# Supplementary Note: Sequence Changes in a Nanobody Modelled Against an IDEAL Domain-Containing Protein

The target was an IDEAL domain-containing protein from Bacillaceae; the chain used may be one domain of it. The binder was a nanobody, a single antibody domain that usually meets its target through three loops, CDR1, CDR2 and CDR3. Every structure and every binding effect described here was computed, and none was measured.

Target sequence: MKNDFIVLAPFQYMIECTCPRPEHTFILDLHKGDIITVTEEKKYVDSLGWLLLVMVNDYSFFMFIDEIEEFIANKKITSLMDMELRMNYLEYKVNESLDGLNKEQFELFAKELNTLKSLQNELALT

Starting design: QVQLVESGGGLVQAGGSLRLSCAASGSSVRFSNVGWYRQAPGKQRELVAAIGRLGRIYYADSVKGRFTLSRDNAKNTVYLQMNSLKPEDTAVYYCNVFRGEDYWGQGTQVTVSS

Co-folded model of the target and the binder:
């Protein structure tokens, strides 16, 4: 599993074509559960920085690295590896909350865990 | 902290023109995706026009050829020139800056009378 990310919350992304024709720019709707594959192919745009070639929903385009980082920081996407690690942590915290009879913590962690389990199940069906 | 101030809305007769302005602070419009959205009563907010970091501009089909979006980096401001206005253009227009998260202005009312 290379740099694959799953969309946690829906958002729109404006794809800007690097070609000279402006009609090759359009709005991509990203839905919860969509997979974004970040490749190693990169390019530099003077004064704006580095981009990586990404693939999502049959589209390939270049995305700024700082945009990818902002999507992660704002919880719009997470890597599939980080999602698995987060689920393992949440399973531990749910069990800890049950052992300690802490209803508030149990409900908080269980809600997040169920959300991630739902996404994982959707991914397995596709 | 990103702040957006819209201006330029108002009442105009069909066929008329308005120029909307979105002045930004806390974020540079040169390095951000900046868009104009609109929302009519009882409808969902829809994207009208947007300019990206590479300078490419998107227009919704319903406004293409009538609206022109521009960016003034020195004033940190984005403009929407709206020509040949129609009653169906009546809506609250919102400026949006996207930087991993959406930032919105308060909106400006545009009313086009027949």
């Amino acid at each position: 599993m290379k740099n694959d990310f799953i969309v946690l919350a829906p958002f729109q992304y404006m794809i800007e074509c690097t070609c000279p024709r402006p009609e090759h720019t359009f709005i991509l709707d990203l839905h919860k559960g969509d997979i974004i594959t970040v490749t190693e192919e990169k390019k530099y745009v003077d004064s704006l920085g580095w981009l990586l070639l990404v693939m999502v929903n049959d589209y390939s385009f270049f995305m700024f690295i700082d945009e990818i980082e902002e999507f992660i920081a704002n919880k719009k996407i997470t890597s599939l590896m980080d999602m698995e690690l987060r689920m393992n942590y949440l399973e531990y915290k749910v069990n800890e909350s049950l052992d300690g009879l802490n209803k508030e913590q149990f409900e908080l962690f269980a809600k997040e865990l169920n959300t991630l389990k739902s996404l994982q199940n959707e991914l397995a069906l596709t | 902290q990103v702040q957006l101030v819209e201006s330029g809305g108002g009442l105009v007769q069909a066929g008329g023109s308005l120029r909307l302005s979105c002045a930004a602070s806390g974020s540079s419009v040169r390095f951000s995706n900046v868009g104009w959205y609109r929302q009519a009563p009882g409808k969902q907010r829809e994207l009208v026009a947007a300019i990206g970091r590479l300078g490419r501009i998107y227009y919704a089909d319903s406004v293409k050829g009538r609206f022109t979006l521009s960016r003034d980096n020195a004033k940190n401001t984005v403009y929407l020139q709206m020509n040949s206005l129609k009653p169906e253009d009546t809506a609250v227009y919102y400026c949006n800056v996207f930087r991993g998260e959406d930032y919105w202005g308060q909106g400006t009312q545009v009313t086009v009378s027949s």

Residues are numbered sequentially along each chain as shown, not by an antibody scheme.

In the starting model, CDR2 lay along the target strand containing Glu16. The backbones of binder residues Arg53, Leu54, Gly55 and Arg56 all hydrogen-bonded to Glu16. The Arg53 side chain formed a salt bridge with target Asp66 and packed on Phe64, while Leu54 packed on Glu16, Val45 and Phe64. The Arg56 side chain packed on Glu16 and Thr25 and hydrogen-bonded to the backbone of Cys17 and Cys19. From CDR1, Phe31 packed on Leu48 and Asn33 hydrogen-bonded to Glu67. From CDR3, Phe98 packed on Phe71, and the backbone of Gly100 hydrogen-bonded to Glu70 and Asn74. Framework residue Leu47 and CDR2 residue Tyr58 both packed on Ile27. The surface was therefore mixed, with greasy side chains set among several acids.

Each variant below was built on the running best, which at first was the starting design.

## 1. Valine in place of Arg53 and valine in place of Arg99

Arg53, in CDR2, made the Asp66 salt bridge, packed on Phe64 and hydrogen-bonded to Glu16 through its backbone. Arg99, in CDR3, only grazed Glu70 and Asn74.

For the variant with both valines, predicted binding to the target probably deteriorated, and by a large margin. The model reached no dependable placement, so no new contacts can be described. Valine carries no charge to answer Asp66, which may have contributed, but the two changes were not separated. The running best was still the starting design.

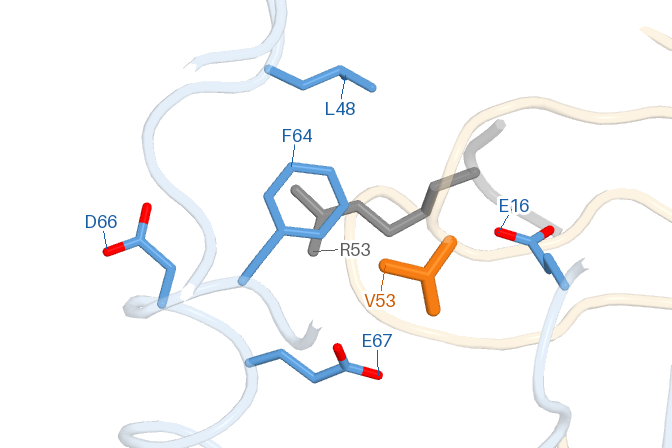
Valine in place of Arg53, with the old side chain gray, the new one orange and target residues Glu16, Leu48, Phe64, Asp66 and Glu67 blue. The close-ups each come from a single predicted structure, whose polar contacts are dashed; some don't hold up in repeat predictions, and the text doesn't count them.

## 2. Tyrosine in place of Asn33 and methionine in place of Arg53

Asn33, in CDR1, hydrogen-bonded to target Glu67. Arg53 again contributed its salt bridge with Asp66, its packing on Phe64 and its backbone bond to Glu16.

The paired changes likely made the binder, relative to the running best, a much looser one by prediction. Again the variant could not be placed with confidence. Methionine is long enough to reach a greasy neighbour but is uncharged, so the loss of the pairing with Asp66 is a plausible cause; the tyrosine may equally have done harm. Neither change was kept.

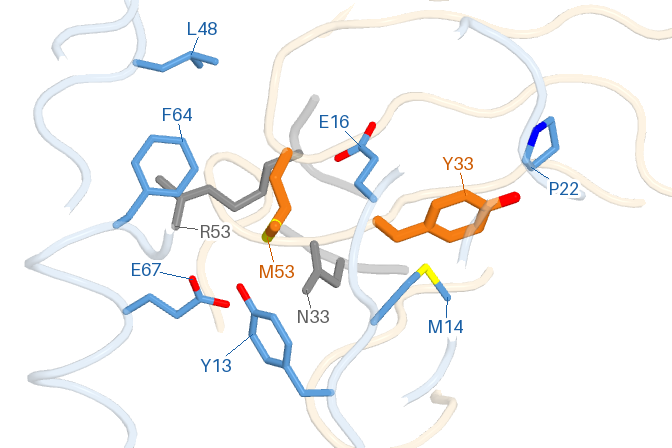
Methionine in place of Arg53 and tyrosine in place of Asn33, near target residues Tyr13, Met14, Glu16, Pro22, Leu48, Phe64 and Glu67.

## 3. Leucine in place of Phe31

Phe31, in CDR1, packed its aromatic ring on target Leu48.

Once leucine replaced Phe31, the binder was predicted to grip the target more tightly than the running best did. Yet the modelled contacts became thinner: Leu31 only brushed Leu48, and Phe98 elsewhere in the binder no longer packed on Phe71. The contacts do not explain the gain. Leucine at position 31 was carried forward, and this variant became the running best.

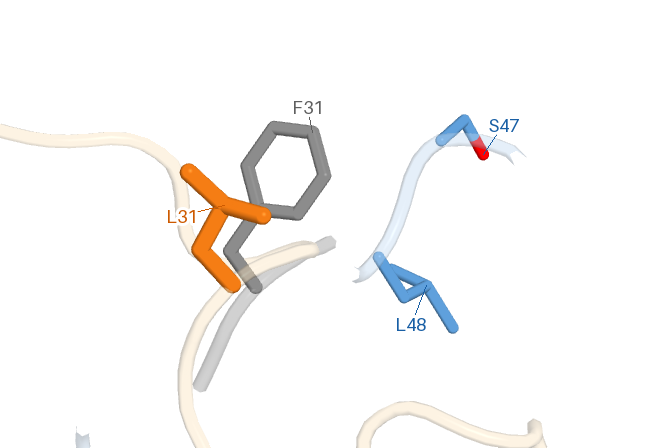
Leucine in place of Phe31, beside target residues Ser47 and Leu48.

## 4. Arginine in place of Ser32

Ser32, next to the new leucine in CDR1, had no steady contact with the target. Arginine offered a long, positively charged side chain close to an acidic part of the surface.

With arginine adopted here, the target was predicted to be held about equally tightly. Arg32 did form a salt bridge with Asp66. That acid was already paired with Arg53, so a second positive charge may have added little. Ser32 was retained.

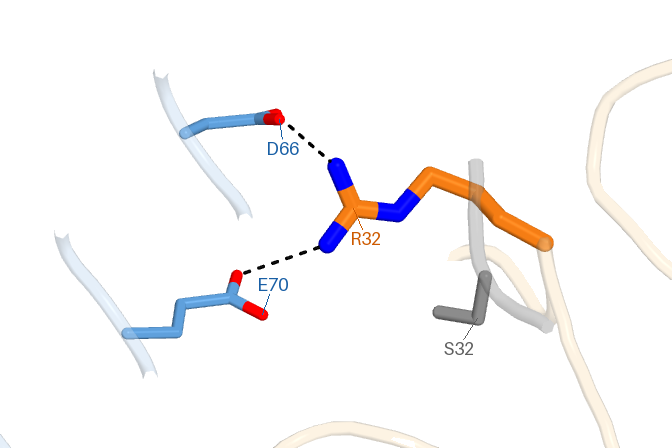
Arginine in place of Ser32, near target residues Asp66 and Glu70.

## 5. Isoleucine in place of Leu31 and leucine in place of Asn33

Leu31 lightly touched target Leu48, and Asn33 hydrogen-bonded to Glu67. One change kept a greasy side chain of similar size; the other exchanged a polar side chain for a greasy one.

Under these two changes, the predicted affinity of the binder moved downward. Ile31 lost steady contact, while Leu33 packed on Met14. Other contacts appeared as well: Tyr37 hydrogen-bonded to Gln12, Tyr58 packed on Met14 and Phe98 packed on Phe71. The added contacts do not explain the decline, and the pair leaves open which change was responsible. Leu31 and Asn33 both stayed.

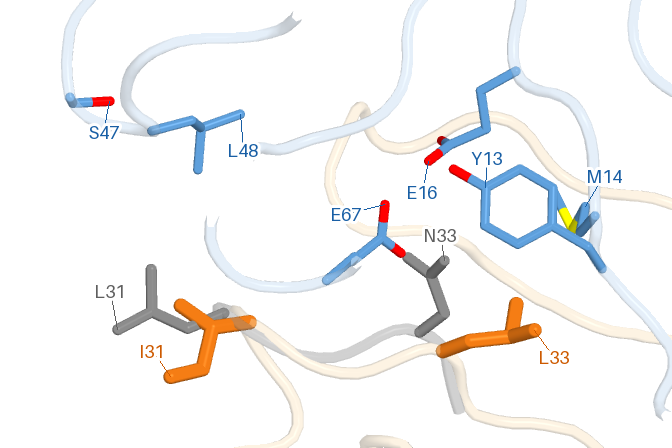
Leucine in place of Asn33 and isoleucine in place of Leu31, near target residues Tyr13, Met14, Glu16, Ser47, Leu48 and Glu67.

## 6. Methionine in place of Arg53 and lysine in place of Arg99

Arg53 still held its salt bridge with Asp66, its packing on Phe64 and its backbone bond to Glu16. Arg99 now packed on target Glu70. Lysine kept the positive charge at position 99, whereas methionine removed it at position 53.

For this pair, the model expected binding to fall sharply. No reliable placement emerged. Since lysine preserved the charge at 99, the uncharged methionine opposite Asp66 is the likelier source of trouble, although this pair alone cannot establish it. Both arginines remained.

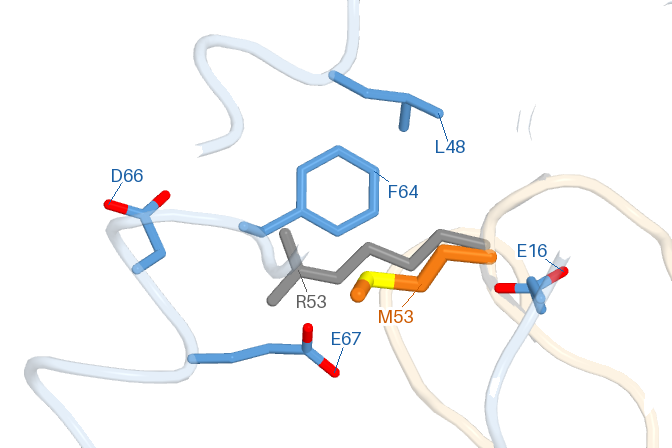
Methionine in place of Arg53, near target residues Glu16, Leu48, Phe64, Asp66 and Glu67.

## 7. Histidine in place of Gly55

Gly55, in CDR2, met the target through its backbone, which hydrogen-bonded to Glu16. Histidine introduced a ring where there had been no side chain.

For the histidine variant, predicted binding to the target probably persisted unchanged. His55 kept the backbone bond to Glu16, while neighbouring Leu54 no longer packed on Val45. The key contact here did not depend on a side chain, which may be why the replacement was tolerated. Gly55 was kept.

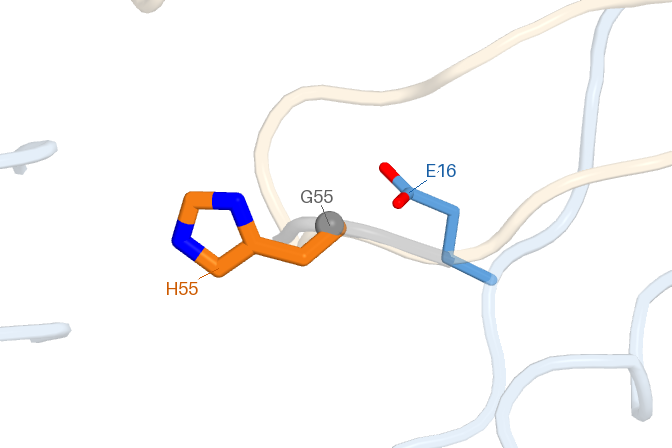
Histidine in place of Gly55, beside target residue Glu16.

## 8. Glutamate in place of Leu54 and tyrosine in place of Arg56

Leu54 packed on target residues Glu16, Thr18, Val45 and Phe64, and its backbone hydrogen-bonded to Glu16. Arg56 had the same kind of backbone bond to Glu16. Its side chain packed on Glu16, Glu23 and Thr25, hydrogen-bonded to the backbone of Cys17 and formed a salt bridge with Glu23.

The two changes likely made the binder, relative to the running best, far looser by prediction. The model did not settle on a trustworthy arrangement. Glutamate put a negative charge where a greasy side chain had lain against Glu16, so repulsion may have played a part; the contribution of the tyrosine is unknown. Leu54 and Arg56 stayed in place.

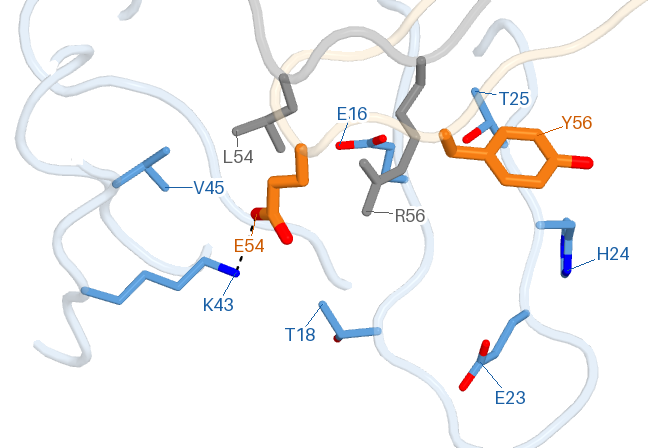
Tyrosine in place of Arg56 and glutamate in place of Leu54, near target residues Glu16, Thr18, Glu23, His24, Thr25, Lys43 and Val45.

## 9. Threonine in place of Ile57 and leucine in place of Gly100

Ile57, at the end of CDR2, lightly touched target Met14. Gly100, in CDR3, grazed Phe71, Asn74 and Lys76.

Once both changes were made, the binder was predicted to grip the target about as tightly as the running best did. Thr57 touched Met14 and Thr25 lightly, and Leu100 touched only Asn74. Elsewhere, Arg53 packed on Leu48 and Phe98 on Tyr13 and Ile27, while Leu54 lost its packing on Val45. Both altered positions sat at light contacts, which may explain the small effect. Neither change was adopted.

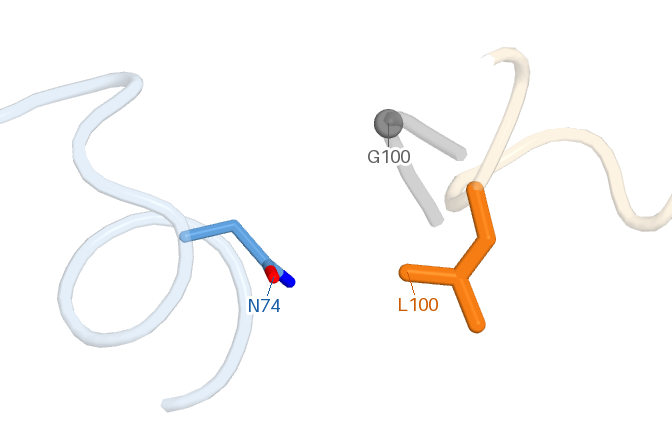
Leucine in place of Gly100, with the old binder laid onto the new pose, near target residue Asn74.

## 10. Glycine in place of Asp102

Asp102, in CDR3, formed a salt bridge with target Lys76. Glycine removed the whole side chain and its charge.

With glycine adopted at position 102, the target was predicted to be held about equally tightly. Gly102 made no steady contact, and Phe98 gained packing on Ile27. The new greasy contact may have offset the lost ion pair. Asp102 was retained.

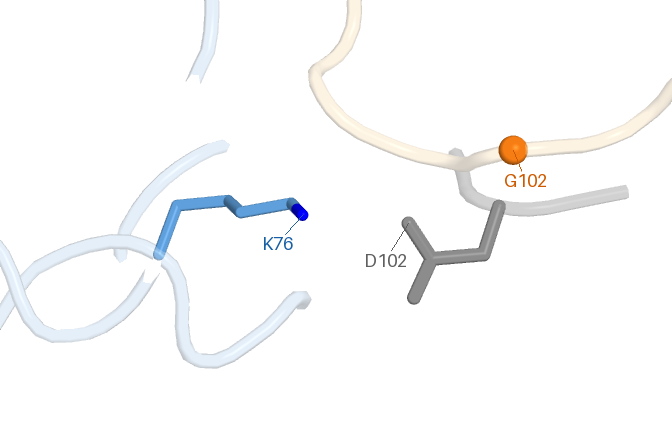
Glycine in place of Asp102, near target residue Lys76.

## 11. Glycine in place of Ala50

Ala50, at the start of CDR2, lightly touched target Met14. The change removed a single methyl group.

Under glycine at position 50, the predicted affinity of the binder did not move appreciably. Gly50 still touched Met14 lightly. The small difference in size fits the small effect. Ala50 stayed.

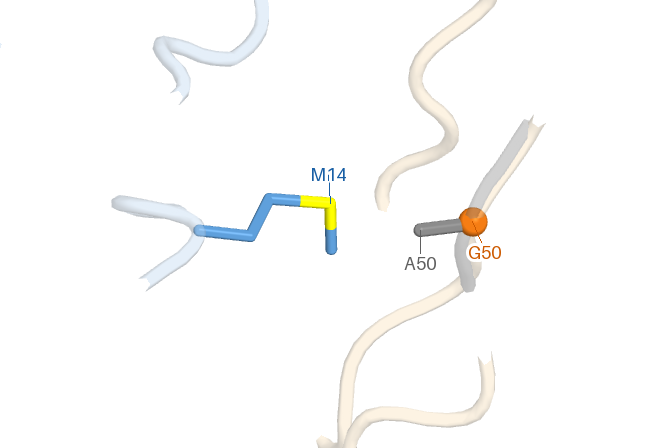
Glycine in place of Ala50, beside target residue Met14.

## 12. Serine in place of Gly100

Gly100 again made only glancing contact with Phe71, Asn74 and Lys76. Serine added a small polar side chain.

For this serine, the model expected binding to hold at about the same level. Ser100 had no steady contact of its own, but Arg53 packed on Leu48, Phe98 on Ile27 and Arg99 on Glu67. These shifts brought no predicted advantage, and the contacts do not show why. Gly100 was kept.

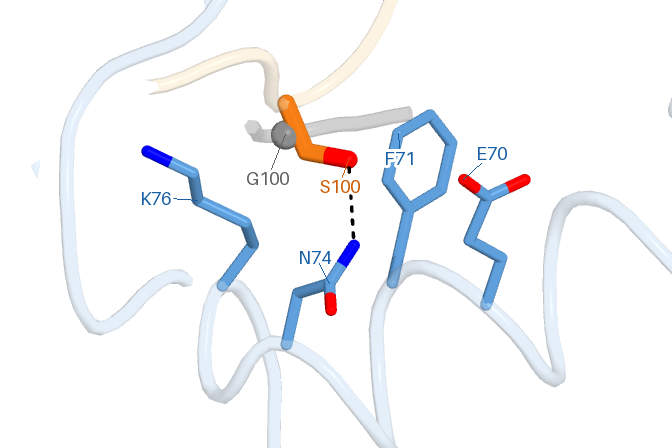
Serine in place of Gly100, near target residues Glu70, Phe71, Asn74 and Lys76.

## 13. Leucine in place of Arg56 and serine in place of Arg99

Arg56 packed on Glu16, Glu23 and Thr25, formed a salt bridge with Glu23 and hydrogen-bonded through its side chain to the backbone of Cys17. Its own backbone hydrogen-bonded to Glu16. Arg99 packed on Glu70. The variant removed two positive charges from a binder facing many acids.

For the variant with leucine and serine, predicted binding to the target probably improved. Leu56 kept the backbone bond to Glu16 and packed on Glu16, Cys17, Glu23 and Thr25. The backbone of Ser99 hydrogen-bonded to Asn74. Leucine's greasy side chain may suit the packing around position 56, but the gain belongs to the pair and cannot be divided. Leu56 and Ser99 joined Leu31 in the new running best.

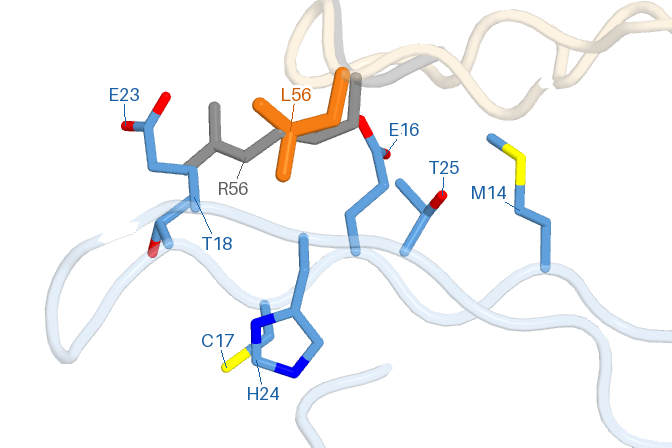
Leucine in place of Arg56, near target residues Met14, Glu16, Cys17, Thr18, Glu23, His24 and Thr25.

## 14. Lysine in place of Phe98

In the new running best, Phe98 of CDR3 packed on target residues Gln12, Tyr13 and Met14. Lysine replaced its aromatic ring with a flexible, charged chain.

The lysine likely made the binder, relative to the running best, a looser one by prediction. Lys98 had no steady contact, and the neighbouring backbone bond from Ser99 to Asn74 was also lost. A charged side chain is a poor substitute for an aromatic one against Tyr13 and Met14, which probably accounts for much of the decline. Phe98 was retained.

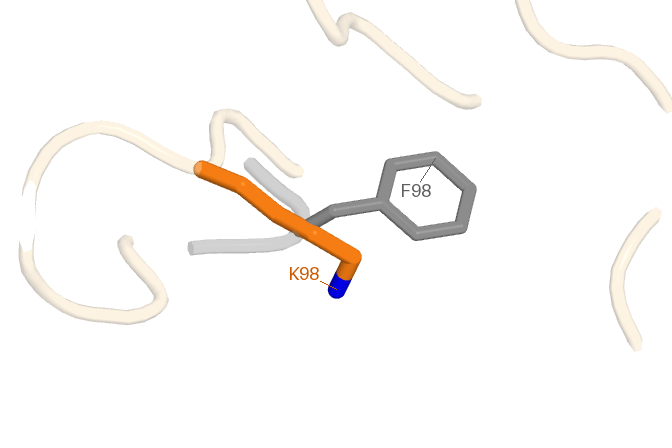
Lysine in place of Phe98, with the old binder laid onto the new pose and no target residue close enough to be drawn.

## 15. Tyrosine in place of Arg53

Arg53 now packed on both Leu48 and Phe64, while keeping its salt bridge with Asp66 and its backbone bond to Glu16. Tyrosine was large enough to pack but had no positive charge. This was the only change in the variant.

Once tyrosine replaced Arg53, the binder was predicted to grip the target far more loosely than the running best did. No convincing placement was found. The missing charge opposite Asp66 is the likeliest reason, and here no companion change clouded the result. Arg53 stayed.

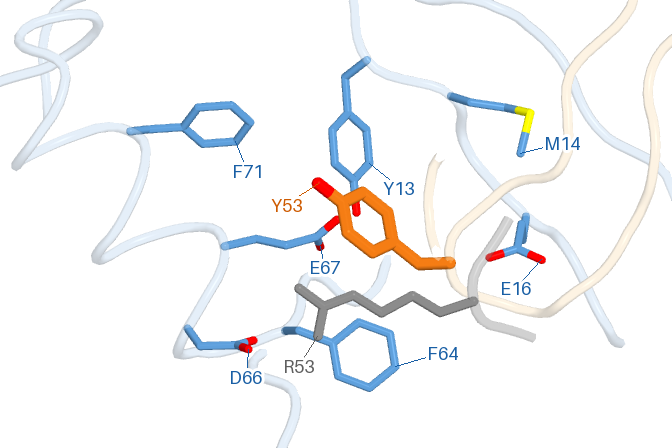
Tyrosine in place of Arg53, with the variant laid onto the earlier design's pose near target residues Tyr13, Met14, Glu16, Phe64, Asp66, Glu67 and Phe71.

## 16. Tyrosine in place of Gly52 and lysine in place of Leu56

Gly52, in CDR2, lightly touched Met14 and Glu16. Leu56 packed on Glu16, Cys17, Glu23 and Thr25, with its backbone hydrogen-bonded to Glu16.

With both changes adopted, the target was predicted to be held much more weakly. The model gave no dependable pose. Position 56 had earlier accommodated a positively charged arginine, so the bulk of tyrosine in place of glycine is the stronger suspect, though neither change was tested alone. Gly52 and Leu56 remained.

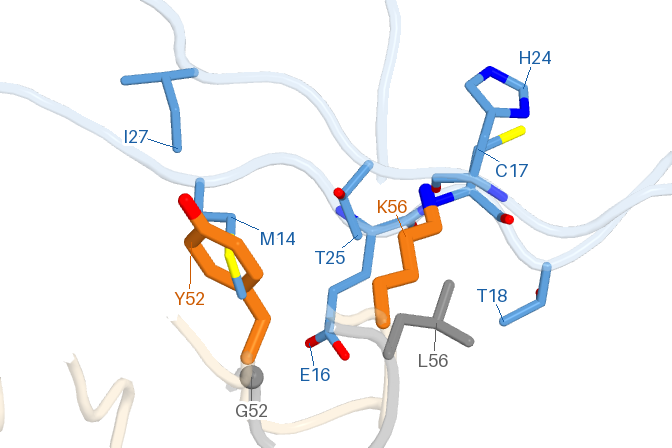
Lysine in place of Leu56 and tyrosine in place of Gly52, with the variant laid onto the earlier design's pose near target residues Met14, Glu16, Cys17, Thr18, His24, Thr25 and Ile27.

## 17. Histidine in place of Ala50

Ala50 still made its light contact with Met14. Histidine was much larger, and polar.

Under histidine at position 50, the predicted affinity of the binder moved sharply downward. No placement could be trusted. Because glycine had been tolerated at the same position, the added bulk is a reasonable explanation. Ala50 was kept.

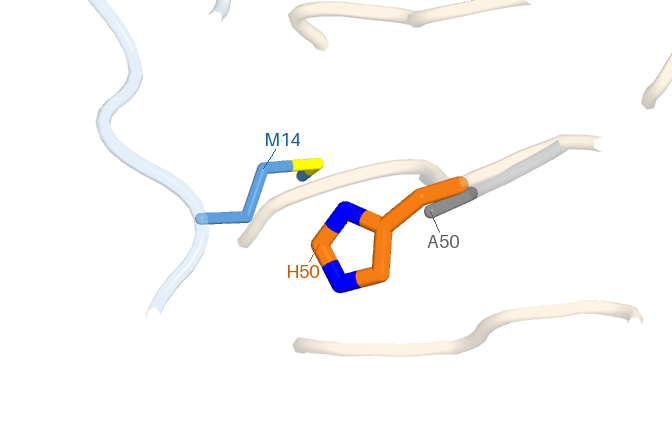
Histidine in place of Ala50, with the variant laid onto the earlier design's pose near target residue Met14.

## 18. Serine in place of Asn33 and arginine in place of Glu101

Asn33 hydrogen-bonded to Glu67 from CDR1. Glu101, in CDR3, only grazed Asn74. Serine was smaller but still polar, and arginine reversed the charge at position 101.

For this pair, the model expected binding to rise. Ser33 touched Glu67 only lightly, and Arg101 made the same slight contact with Asn74. Elsewhere, Ala50 packed on Met14 and Asp102 formed a salt bridge with Lys76, while Leu56 lost its packing on Cys17. A positive charge at 101 may suit a largely acidic surface, but the two changes were never separated. Both were carried forward, making this variant the running best.

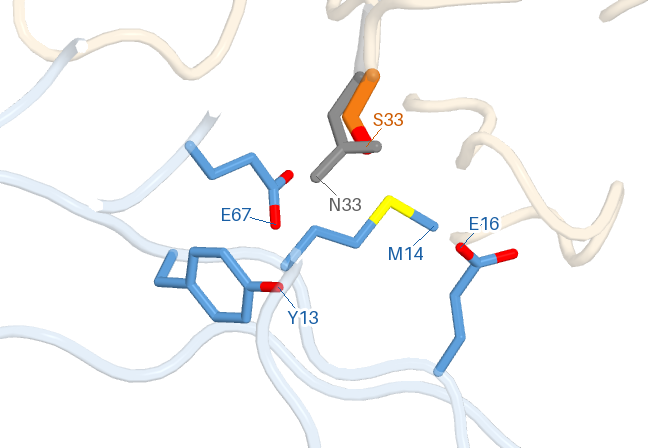
Serine in place of Asn33, near target residues Tyr13, Met14, Glu16 and Glu67.

## 19. Asparagine in place of Arg30 and valine in place of Ile51

The Arg30 side chain, in CDR1, hydrogen-bonded to the backbone of target Ser47. Ile51, in CDR2, lightly touched Met14.

For the variant with asparagine and valine, predicted binding to the target probably persisted unchanged. Asn30 only brushed Leu48, and Val51 still touched Met14 lightly. The lost hydrogen bond may have contributed little in this setting. Arg30 and Ile51 were retained.

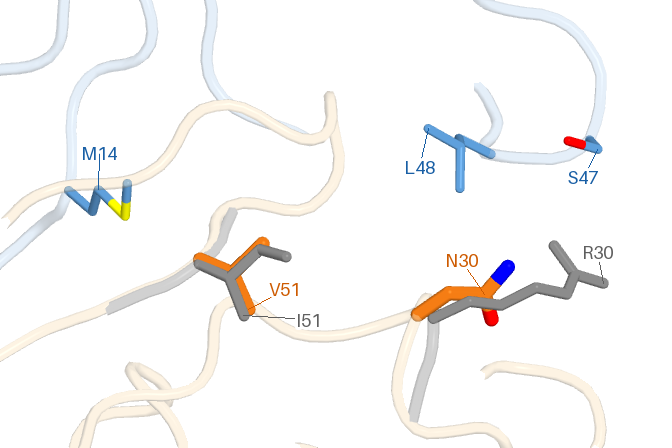
Asparagine in place of Arg30 and valine in place of Ile51, near target residues Met14, Ser47 and Leu48.

## The resulting design

The overall best was the variant with Ser33 and Arg101, which also carried Leu31, Leu56 and Ser99 from earlier steps. It was predicted to bind far better than the starting design, with moderate confidence in its modelled interface.

Final design: QVQLVESGGGLVQAGGSLRLSCAASGSSVRLSSVGWYRQAPGKQRELVAAIGRLGLIYYADSVKGRFTLSRDNAKNTVYLQMNSLKPEDTAVYYCNVFSGRDYWGQGTQVTVSS

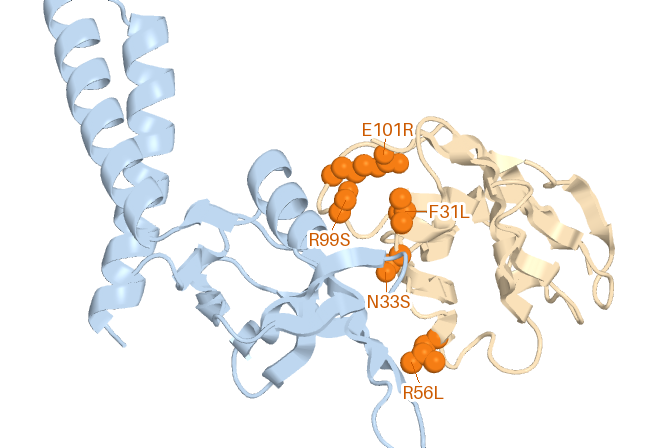
The whole final complex, with the target pale blue, the binder pale orange and the side chains that differ from the starting design shown as orange spheres.

## What this target wants from a binder

The predictions favor a CDR2 that lies against Glu16, with the backbones of residues 53 to 56 hydrogen-bonded to it. Within that stretch, position 53 calls most clearly for arginine, which pairs with Asp66 and packs on Leu48 and Phe64. Every variant with valine, methionine or tyrosine there fell far behind, and tyrosine did so alone.

Position 98 favors an aromatic side chain over a charged one: phenylalanine packs on Gln12, Tyr13, Met14 and Ile27 in the final model, and lysine lost such contacts. Position 50 favors a small residue, since glycine changed little and histidine was strongly unfavorable.

Other lessons are less certain. Leucine suited position 31 better than phenylalanine, for reasons the contacts do not reveal. Leucine at 56 and serine at 99 helped as a pair, as did serine at 33 and arginine at 101. Leucine at 54 and glycine at 52 are prudent choices, because their replacements appeared only in pairs that failed badly.

Positions 32, 55, 100 and 102 tolerated the changes tried, so they offer room to vary, but little predicted gain so far. The main things to avoid are losing the positive charge at 53, placing bulk at 50 and replacing the aromatic ring at 98 with a charged chain. A new contact is not enough by itself: the added salt bridge from Arg32 brought no predicted benefit.